# Side-chain replacements in a minibinder against EngB

The target is the probable GTP-binding protein EngB from the Terrabacteria group.

Target sequence: MNINFQNTMFLGSFTAKHDGVIAALPEIIFIGRSNVGKSSLINAIINRKNLAYTSKKPGFTKLLNYYNVDDKFYLVDAPGYGYAKGEKDLSVNFATMMNNYFYKNANLSMIYLLIDSRRTLSEDDEAFLSFVSHHNFPLTIIFTKCDKLNQSMRAKALNFYKKTFKGEVKAIFTSSHNRENIDQIHHHICEVVKKR

Starting binder sequence: MKKIKYLFLVAPKGKPFSLLFLSPELFERKVKKVEESNEELEVDIYDFKKEKWVEVSKEEFIKKANEAIKKAKEEGEAFLYFLLPLE

Co-folded model of the target and the binder:
């Protein structure tokens, strides 16, 4: 399968009602902690400078942002977990939105969980991994900001990955800054979409 | 689309919190830690019918949490969300 990743259009922001609102295509959702570099990575994947940043309104309007990629799949940009930090009512909105997204979503083809390559797993990351495992959702780890690692730090990050995931979950080490392994993400997306 | 049925907040009073996505197994472990804790905790349950948070006793929380765990394990369709203190 050949996908022109630069042929990408922002479709809209949704509160998680996706069935019957837009045409059905495979969905690949990008999830991670706030500040993990998700918007930068998405822009690198679609080869655009600033498309994925349009949702920078103050924290009261965070939604699922859908991008149509070459009419082949939807790239779904979720708010970073930790978005609703310390705000009970925003936490309700976020929980409701994410519950509606995952509940019986037949179009969910892959979750890309972004983890900053310089950091250990947070409690948020561990909880989300357990949630994904329990529901048997498809998952791939993307380690971000690998351009910030020296040789020693890269060895540590690789050992951490091998110890933590024991070969059971695919991982891709990436940098949006220097485009390290963005082509591997492209290839993996093509594989995921082809199976659908 | 089915509404989320269970949303809990349990945190030390006055401490910030964040939302976690929890498996029933991880949620069950956190409920047990709350049950065993002597800390002074803020304990709220979101009432989806009234659309507001309701402060409850630790005992009422444990009862509701165990109901949620049972439904999640038996029905496979309930997602559990838990607000936890920030580190």
């Amino acid at each position: 399968m050949n996908i022109n990743f630069q042929n990408t259009m922002f479709l809209g922001s949704f509160t998680a009602k996706h069935d019957g609102v837009i045409a059905a295509l495979p969905e690949i959702i990008f999830i991670g902690r706030s500040n993990v570099g998700k918007s930068s990575l998405i822009n690198a994947i679609i080869n655009r400078k600033n498309l994925a940043y349009t949702s920078k309104k103050p924290g009261f309007t965070k939604l699922l942002n859908y991008y149509n990629v070459d009419d082949k799949f939807y790239l779904v940009d979720a708010p970073g977990y930790g978005y609703a930090k310390g705000e009970k009512d925003l936490s309700v909105n976020f929980a409701t939105m994410m519950n509606n997204y995952f509940y019986k979503n037949a179009n969910l083809s892959m979750i890309y969980l972004l983890i900053d390559s310089r950091r250990t797993l947070s409690e948020d990351d561990e909880a989300f991994l357990s949630f994904v495992s329990h529901h048997n959702f498809p998952l791939t780890i993307i380690f971000t900001k690998c351009d910030k690692l020296n040789q020693s730090m890269r060895a540590k990050a690789l050992n951490f990955y091998k110890k933590t995931f024991k070969g059971e979950v695919k991982a891709i080490f990436t940098s949006s800054h220097n485009r390290e392994n963005i082509d591997q993400i492209h290839h993996h997306i093509c594989e995921v979409v082809k199976k659908r | 689309m089915k509404k989320i049925k269970y949303l809990f907040l349990v945190a030390p009073k006055g401490k910030p919190f964040s939302l976690l996505f929890l498996s029933p197994e991880l949620f069950e472990r956190k409920v047990k830690k709350v049950e065993e804790s002597n800390e002074e905790l803020e304990v709220d349950i979101y009432d989806f019918k009234k659309e507001k948070w309701v402060e409850v006793s630790k005992e009422e929380f444990i009862k509701k949490a165990n109901e949620a765990i049972k439904k999640a394990k038996e029905e496979g369709e309930a997602f559990l969300y838990f607000l936890l203190p920030l580190e």

All structures and outcomes here are computed predictions, and none has been checked by measurement.

## 1. I4V/K73E

Binder I4, on strand 1, rests against target A95 and N99, while K73, on helix 2, has no stable target contact. With I4V/K73E, predicted binding moves neither up nor down to any real extent, so the starting design remains the reference. Neither new residue holds a contact, although binder L26 picks up target S130. The packing at position 4 appears dispensable here.

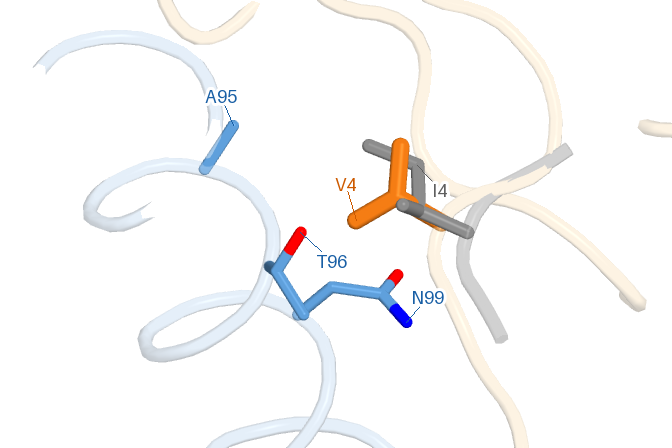
Binder I4V beside target A95, T96 and N99, with the old side chain gray, the new one orange and target residues blue. Dashes in these pictures mark polar contacts in a single prediction; a bond that most other predictions lack is treated as absent in the text.

## 2. S23Q/E25Q

Binder S23, in a loop, hydrogen-bonds to target S130 and lies against H134, which E25 on binder helix 1 only grazes. The pair is a predicted regression from the reference. The mutant cannot be placed reliably on the target, so its contacts are unknown. Glutamine may be too long to reproduce the close hydrogen bond of serine.

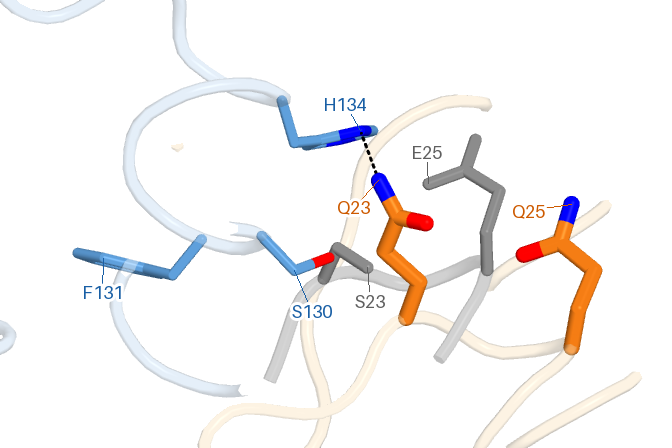
Binder S23Q/E25Q with target S130, F131 and H134.

## 3. L26F/P85Y

Binder L26, on helix 1, touches target A127, and loop residue P85 has no lasting target partner. In this binder, L26F/P85Y is predicted to boost binding, and both replacements enter the reference.

F26 spreads across target E123, E126, A127 and S130, while Y85 makes no steady contact. The small alanine probably leaves room for a ring to lie along the target helix. That points to F26, although the two replacements are not separated.

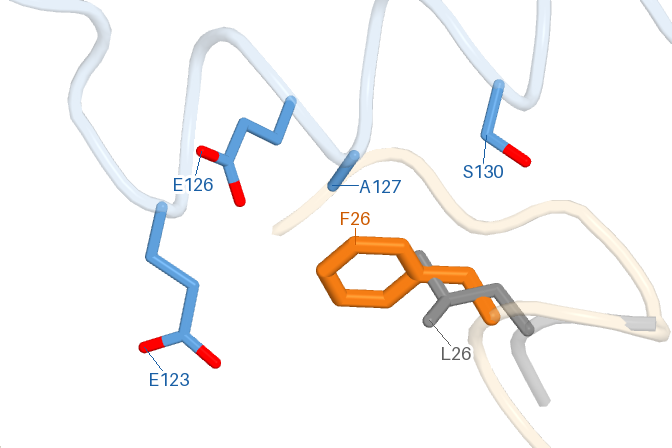
Binder L26F with target E123, E126, A127 and S130.

## 4. K2V/L19Y

Binder K2, in the N-terminal loop, brushes target N99, N100 and Y103, and L19, on strand 2, sits against target F94. The mutant behaves in the model as a poorer binder and is set aside. V2 meets target Y103, and Y19 reaches S91 as well as F94. These added contacts do not explain the decline, though partly burying the tyrosine hydroxyl could carry a cost.

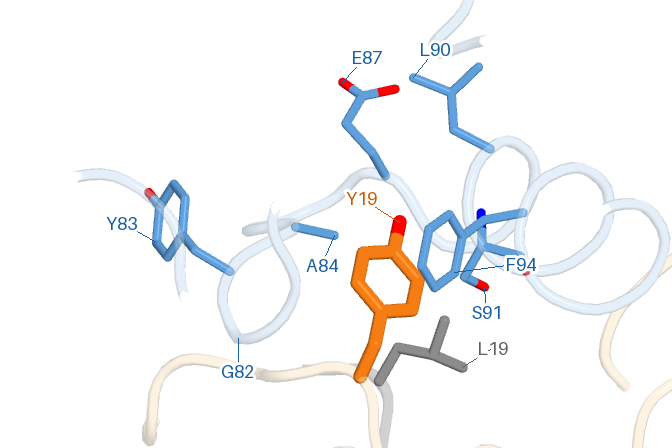
Binder L19Y among target G82, Y83, A84, S91 and F94.

## 5. F26R/F79H

Binder F26 covers the patch around target A127, and F79, on strand 5, hydrogen-bonds through its backbone to target H135. The prediction for F26R/F79H is weakened binding relative to the reference, which stands.

R26 keeps target E126, A127 and S130 but forms no salt bridge, and H79 touches F131 and bonds to H135. Binder L20 gains a contact, while F21, S23 and P24 each lose some packing. Despite the nearby glutamates, this surface may prefer nonpolar rings.

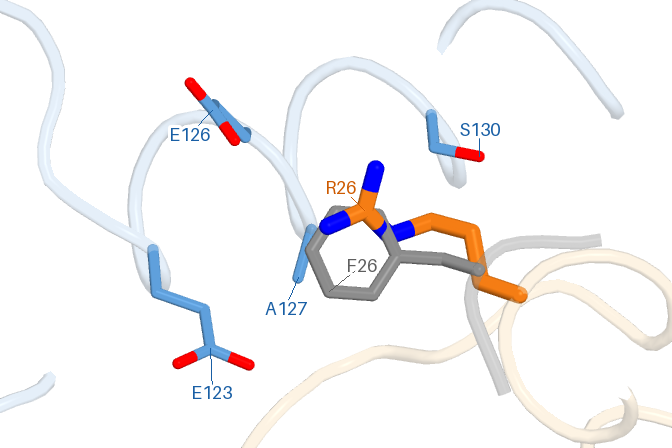
Binder F26R with target E123, E126, A127 and S130.

## 6. W53K/L80F

Binder W53, on strand 4, lies over target K88 and V92, and L80, on strand 5, contacts target N99 and F131. With W53K/L80F, predicted binding moves sharply downward, and neither replacement is kept.

K53 forms a salt bridge with target D89, while F80 has no stable contact. Binder K33 also pairs with target E123, and M1 reaches F102 and H135. Exposed charge pairs probably repay little of the lost hydrophobic packing.

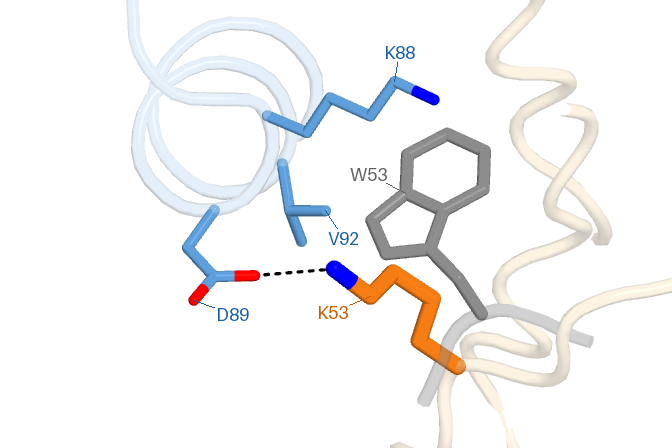
Binder W53K with target K88, D89 and V92.

## 7. F17Y/L19F

Binder F17, in the loop before strand 2, leans on target G86, E87 and K88, and L19 touches target F94. The pair is a predicted improvement on the reference and is carried forward.

Y17 and F19 make backbone-to-backbone hydrogen bonds with target A84 and G82, respectively. F19 also covers target F94 and A95, and binder F82 gains target S91. Since the new bonds belong to the main chain, the side chains probably help by seating this segment along the target loop.

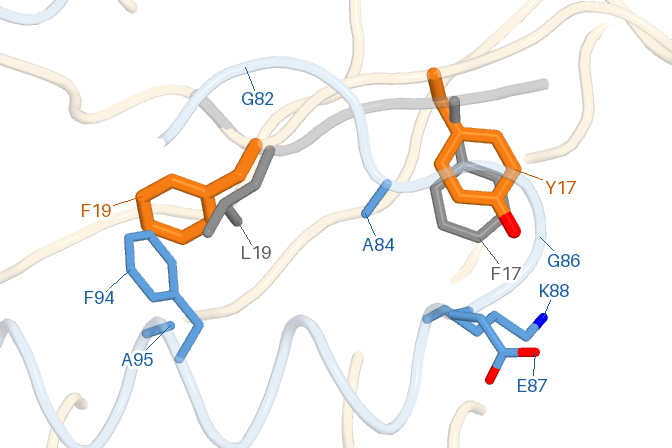
Binder F17Y/L19F with target G82, A84, G86, K88, F94 and A95.

## 8. L22M/A78G

Both binder positions lie in loops, with L22 skimming target F131 and A78 just reaching N99, Y103 and H135. In this binder, L22M/A78G is expected to reduce binding, so the reference stays.

M22 settles on target A127, and G78 only brushes H134 and H135. Despite gains elsewhere, binder F21 loses target Y81 and binder F26 loses target E123. Methionine may crowd these neighbours, or glycine may loosen its loop.

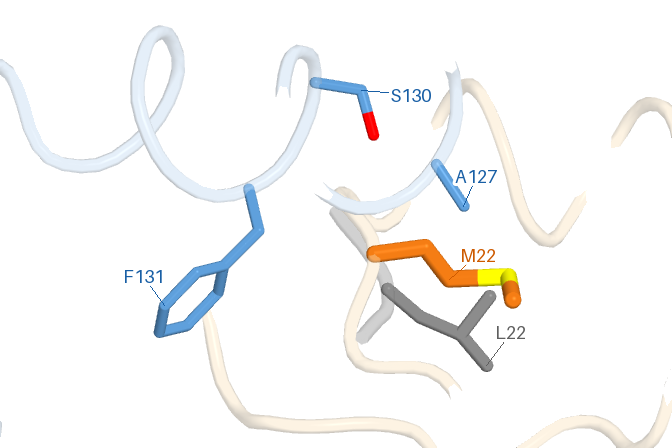
Binder L22M with target A127, S130 and F131.

## 9. F19Y/F26E

Binder F19 covers target F94 and A95 and bonds to the G82 backbone, while F26 lies against target E123, E126, A127 and S130. The mutant is modelled as a severely compromised binder and is dropped. No dependable bound arrangement emerges. E26 would plausibly be repelled by the target glutamates, and the Y19 hydroxyl may again be a burden.

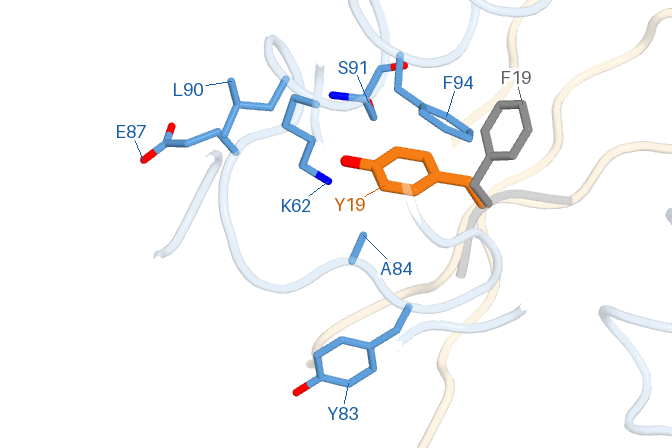
Binder F19Y among target K62, Y83, A84, S91 and F94.

## 10. P16Y/F82S

Binder loop residue P16 touches target Y83, and F82, on strand 5, touches target S91. Computed binding is weakened relative to the reference, which is retained.

Y16 shifts to target A84 and K85, S82 holds no contact, and binder S18 loses its hydrogen bond and packing with target G82. Proline may help shape the binder loop, and serine may be too small and polar for position 82.

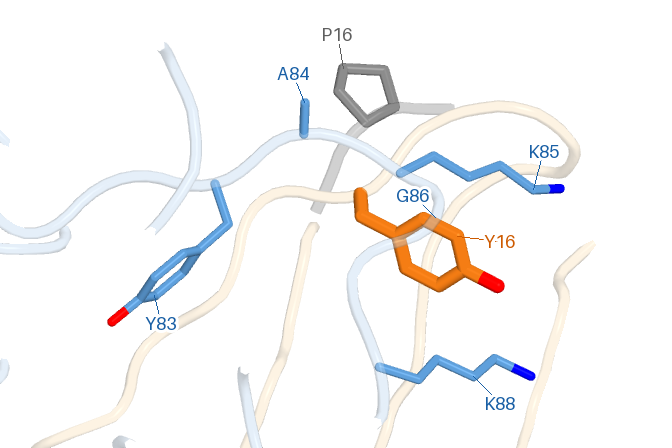
Binder P16Y with target Y83, A84, K85, G86 and K88.

## 11. K2F/P16V

Binder loop residues K2 and P16 rest on target Y103 and Y83, respectively. For K2F/P16V, the predicted direction of binding is steeply downward, and the reference is unchanged. The complex is too uncertain for contacts to explain this. A second setback on removing P16 fits a role for its rigid ring, but K2F could equally be responsible.

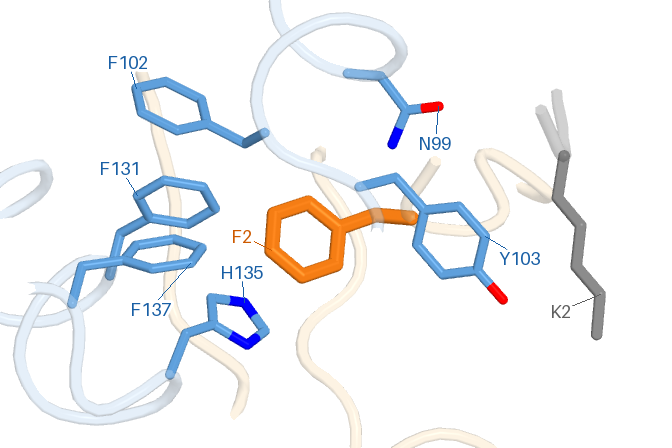
Binder K2F, laid onto the earlier design's pose, near target N99, F102, Y103, F131, H135 and F137.

## 12. F19L/Y85P

These replacements restore starting residues. Binder F19 engages target G82, F94 and A95, whereas Y85 only grazes target Y83 and E123. The reversion is a predicted step back from the reference and is not adopted.

L19 keeps target F94 but lacks A95 and the G82 backbone bond, and P85 has no steady partner. This supports phenylalanine at 19, without excluding a contribution from Y85.

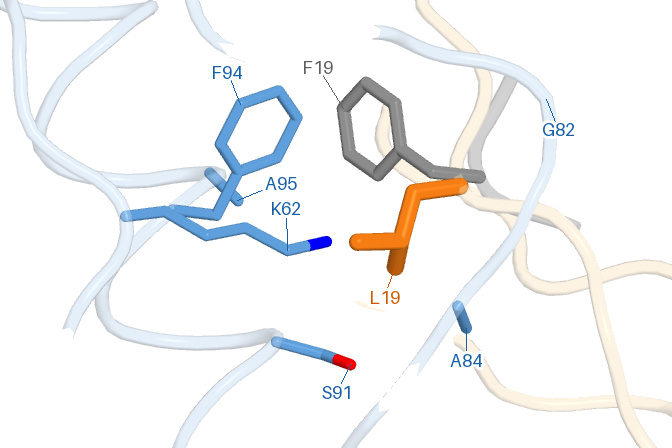
Binder F19L with target G82, A84, S91, F94 and A95.

## 13. L9F/E25R

Binder L9, on strand 1, lies against target K88, and E25 is at the edge of target H134. In this binder, L9F/E25R is predicted to reduce binding greatly, and both replacements are discarded.

F9 still touches K88 and R25 skims target S130, so the local contacts hardly explain the drop. Binder W53 gains a hydrogen bond to target D89 while S18 loses its bond to target G82, suggesting that the binder sits differently.

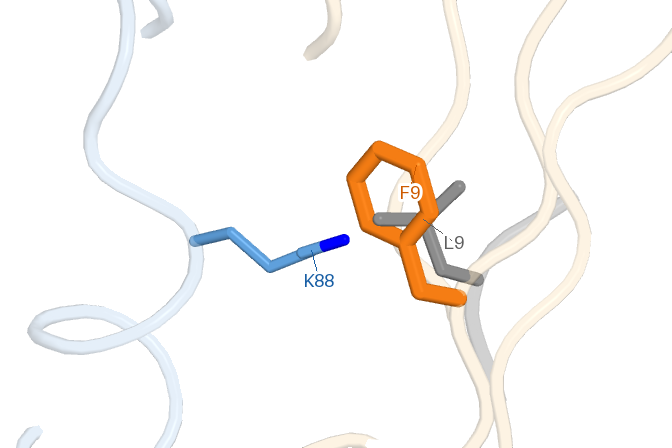
Binder L9F beside target K88.

## 14. F19T/A78T

Binder F19 spans target G82, F94 and A95, while A78 makes only glancing contact with target N99, Y103 and H135. The mutant behaves in the model as a much poorer binder, leaving the reference in place.

T78 gains a hydrogen bond to H135, but T19 retains only F94, and neither it nor binder S18 bonds to target G82. A small, branched side chain probably cannot seat strand 2 as the ring does.

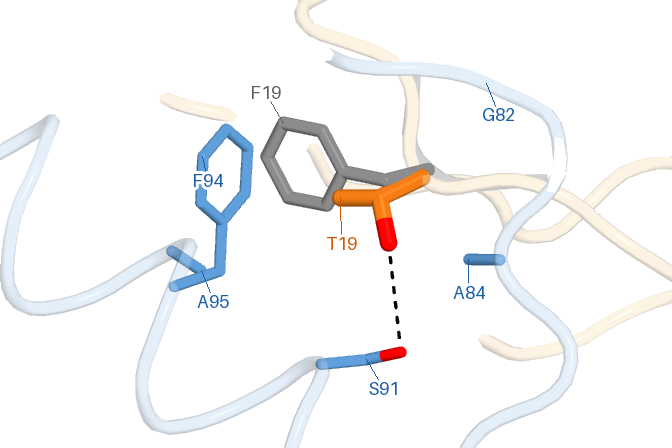
Binder F19T with target G82, A84, S91, F94 and A95.

## 15. W53E/E77L

Binder W53 covers target K88 and V92 and hydrogen-bonds to the K88 backbone, and loop residue E77 bonds to target Y103. The prediction is greatly weakened binding relative to the reference, so neither replacement survives.

The model finds no trustworthy placement. Glutamate would remove the broad indole surface and put a negative charge near target D89. With lysine also faring badly at 53, loss of the ring is a plausible shared cause, though each mutant has a second replacement.

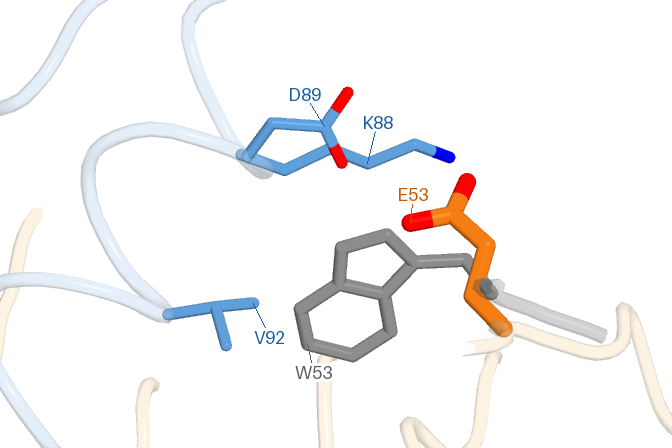
Binder W53E, laid onto the earlier design's pose, with target K88, D89 and V92.

## 16. L20M/L22F

Binder L20, on strand 2, contacts target D124 and A127, and L22 lightly touches target F131. With L20M/L22F, expected binding falls a long way, and the reference holds.

M20 extends to target E123 and F22 moves onto A127. Binder F19 trades target A95 for S91, and F21 loses target Y81, as it does in the L22M mutant. Extra bulk around A127 may displace the aromatic residues of strand 2.

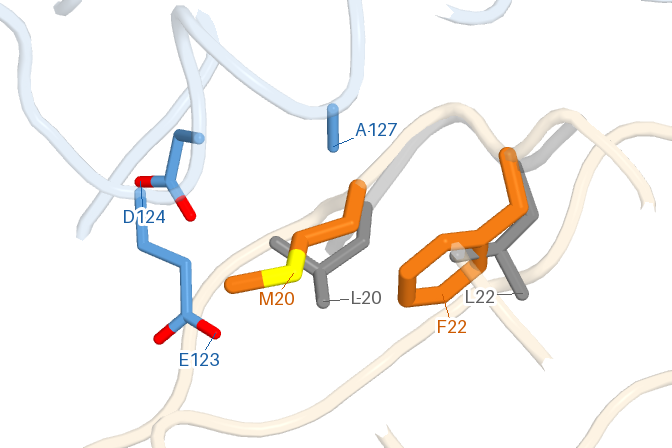
Binder L20M/L22F with target E123, D124 and A127.

## 17. M1I/F82L

Binder M1, at the N terminus, lies against target N100 and Y103, and F82 touches target S91. The pair is a large predicted improvement and becomes the reference.

I1 hydrogen-bonds through its backbone to Y103, and L82 has no stable target contact. Binder K5 and F79 take up packing against target N99 as I4 and L80 give it up. F79 also gains target F102, while L80 loses M98. Leucine may let strand 5 settle differently while staying hydrophobic, but neither replacement is isolated. Losing the contact with S91 is therefore unlikely, by itself, to explain P16Y/F82S.

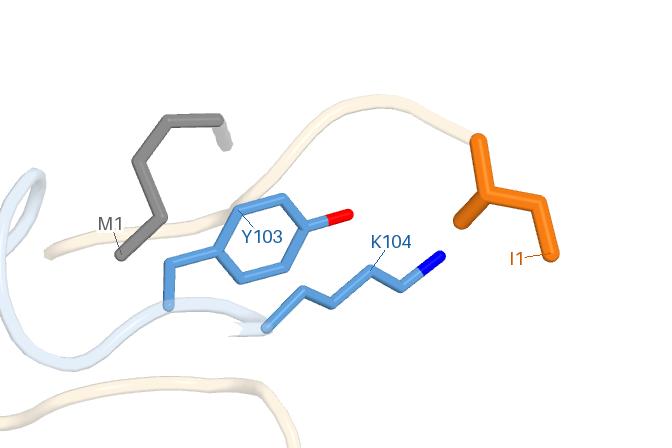
Binder M1I with target Y103 and K104, the old binder laid onto the new pose.

## 18. A72L/L83V

Binder A72, on helix 2, just reaches target H134, and L83, on strand 5, sits against target K88 and S91. In this binder, A72L/L83V is predicted to cut binding sharply and is not kept.

Neither new side chain holds a target contact. Binder K5 loses target N99, F79 loses target F137, and binder Y81 loses its hydrogen bond to N99. Valine may be too short to reach the target, or leucine at 72 may disturb the binder's own packing.

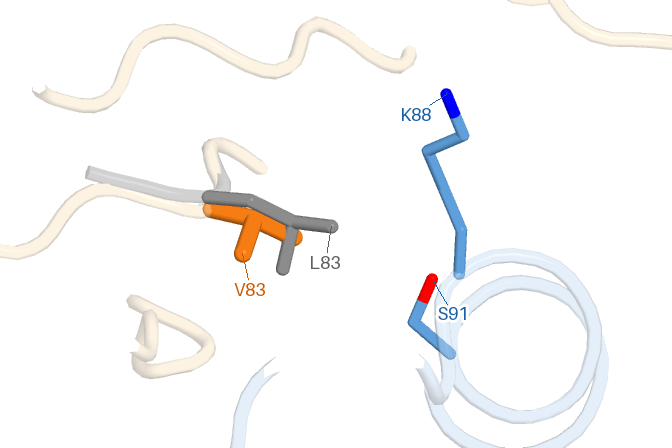
Binder L83V with target K88 and S91.

## What the predictions favor

The best design is mutant 17, which carries M1I/F17Y/L19F/L26F/F82L/P85Y. It is predicted to bind far better than the start, and its interface is modelled with confidence.

Final binder sequence: IKKIKYLFLVAPKGKPYSFLFLSPEFFERKVKKVEESNEELEVDIYDFKKEKWVEVSKEEFIKKANEAIKKAKEEGEAFLYLLLYLE

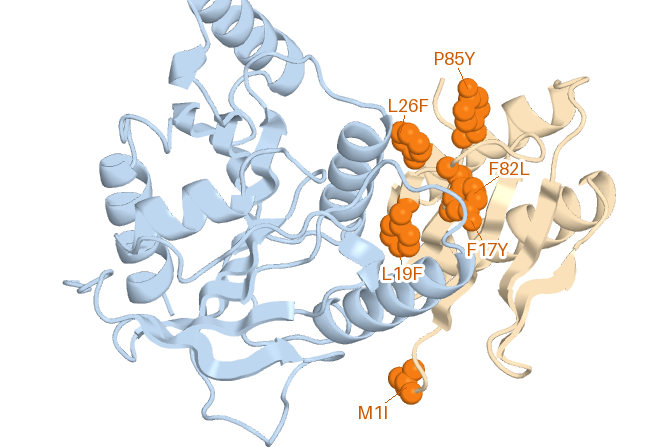
The whole final complex, with the target pale blue, the binder pale orange and side chains that differ from the start as orange spheres.

Because replacements come in pairs, preferences at single positions are inferences. At the centre, the predictions favor an aromatic strand 2, with binder F19 against target F60, F94 and A95, and the unvaried F21 against target Y81, F94, M98, F128 and F131. Binder P16, Y17 and S18 follow the adjoining target loop, with main-chain hydrogen bonds from positions 17 and 19. Along the target helix bearing A127, they favor phenylalanine at binder position 26, leucines at 20 and 22, and a small hydrogen-bonding serine at 23.

Around target K88, S91 and V92, the favored binder side chains are tryptophan at 53 and leucines at 9 and 83. Binder F79 covers the aromatic patch around target F102 and F131, and isoleucine at 1 with leucine at 82 is favored as a pair. Salt bridges from binder E42 and D44 to target K88, and from binder K30 to target E123, are present at both start and finish but are not tested.

The predictions argue against trading the rings at binder positions 26 and 53 for charges, putting tyrosine or a smaller residue at 19, removing P16, or crowding target A127. They favor preserving the hydrophobic packing and backbone pairing over gaining an isolated salt bridge or hydrogen bond at their expense.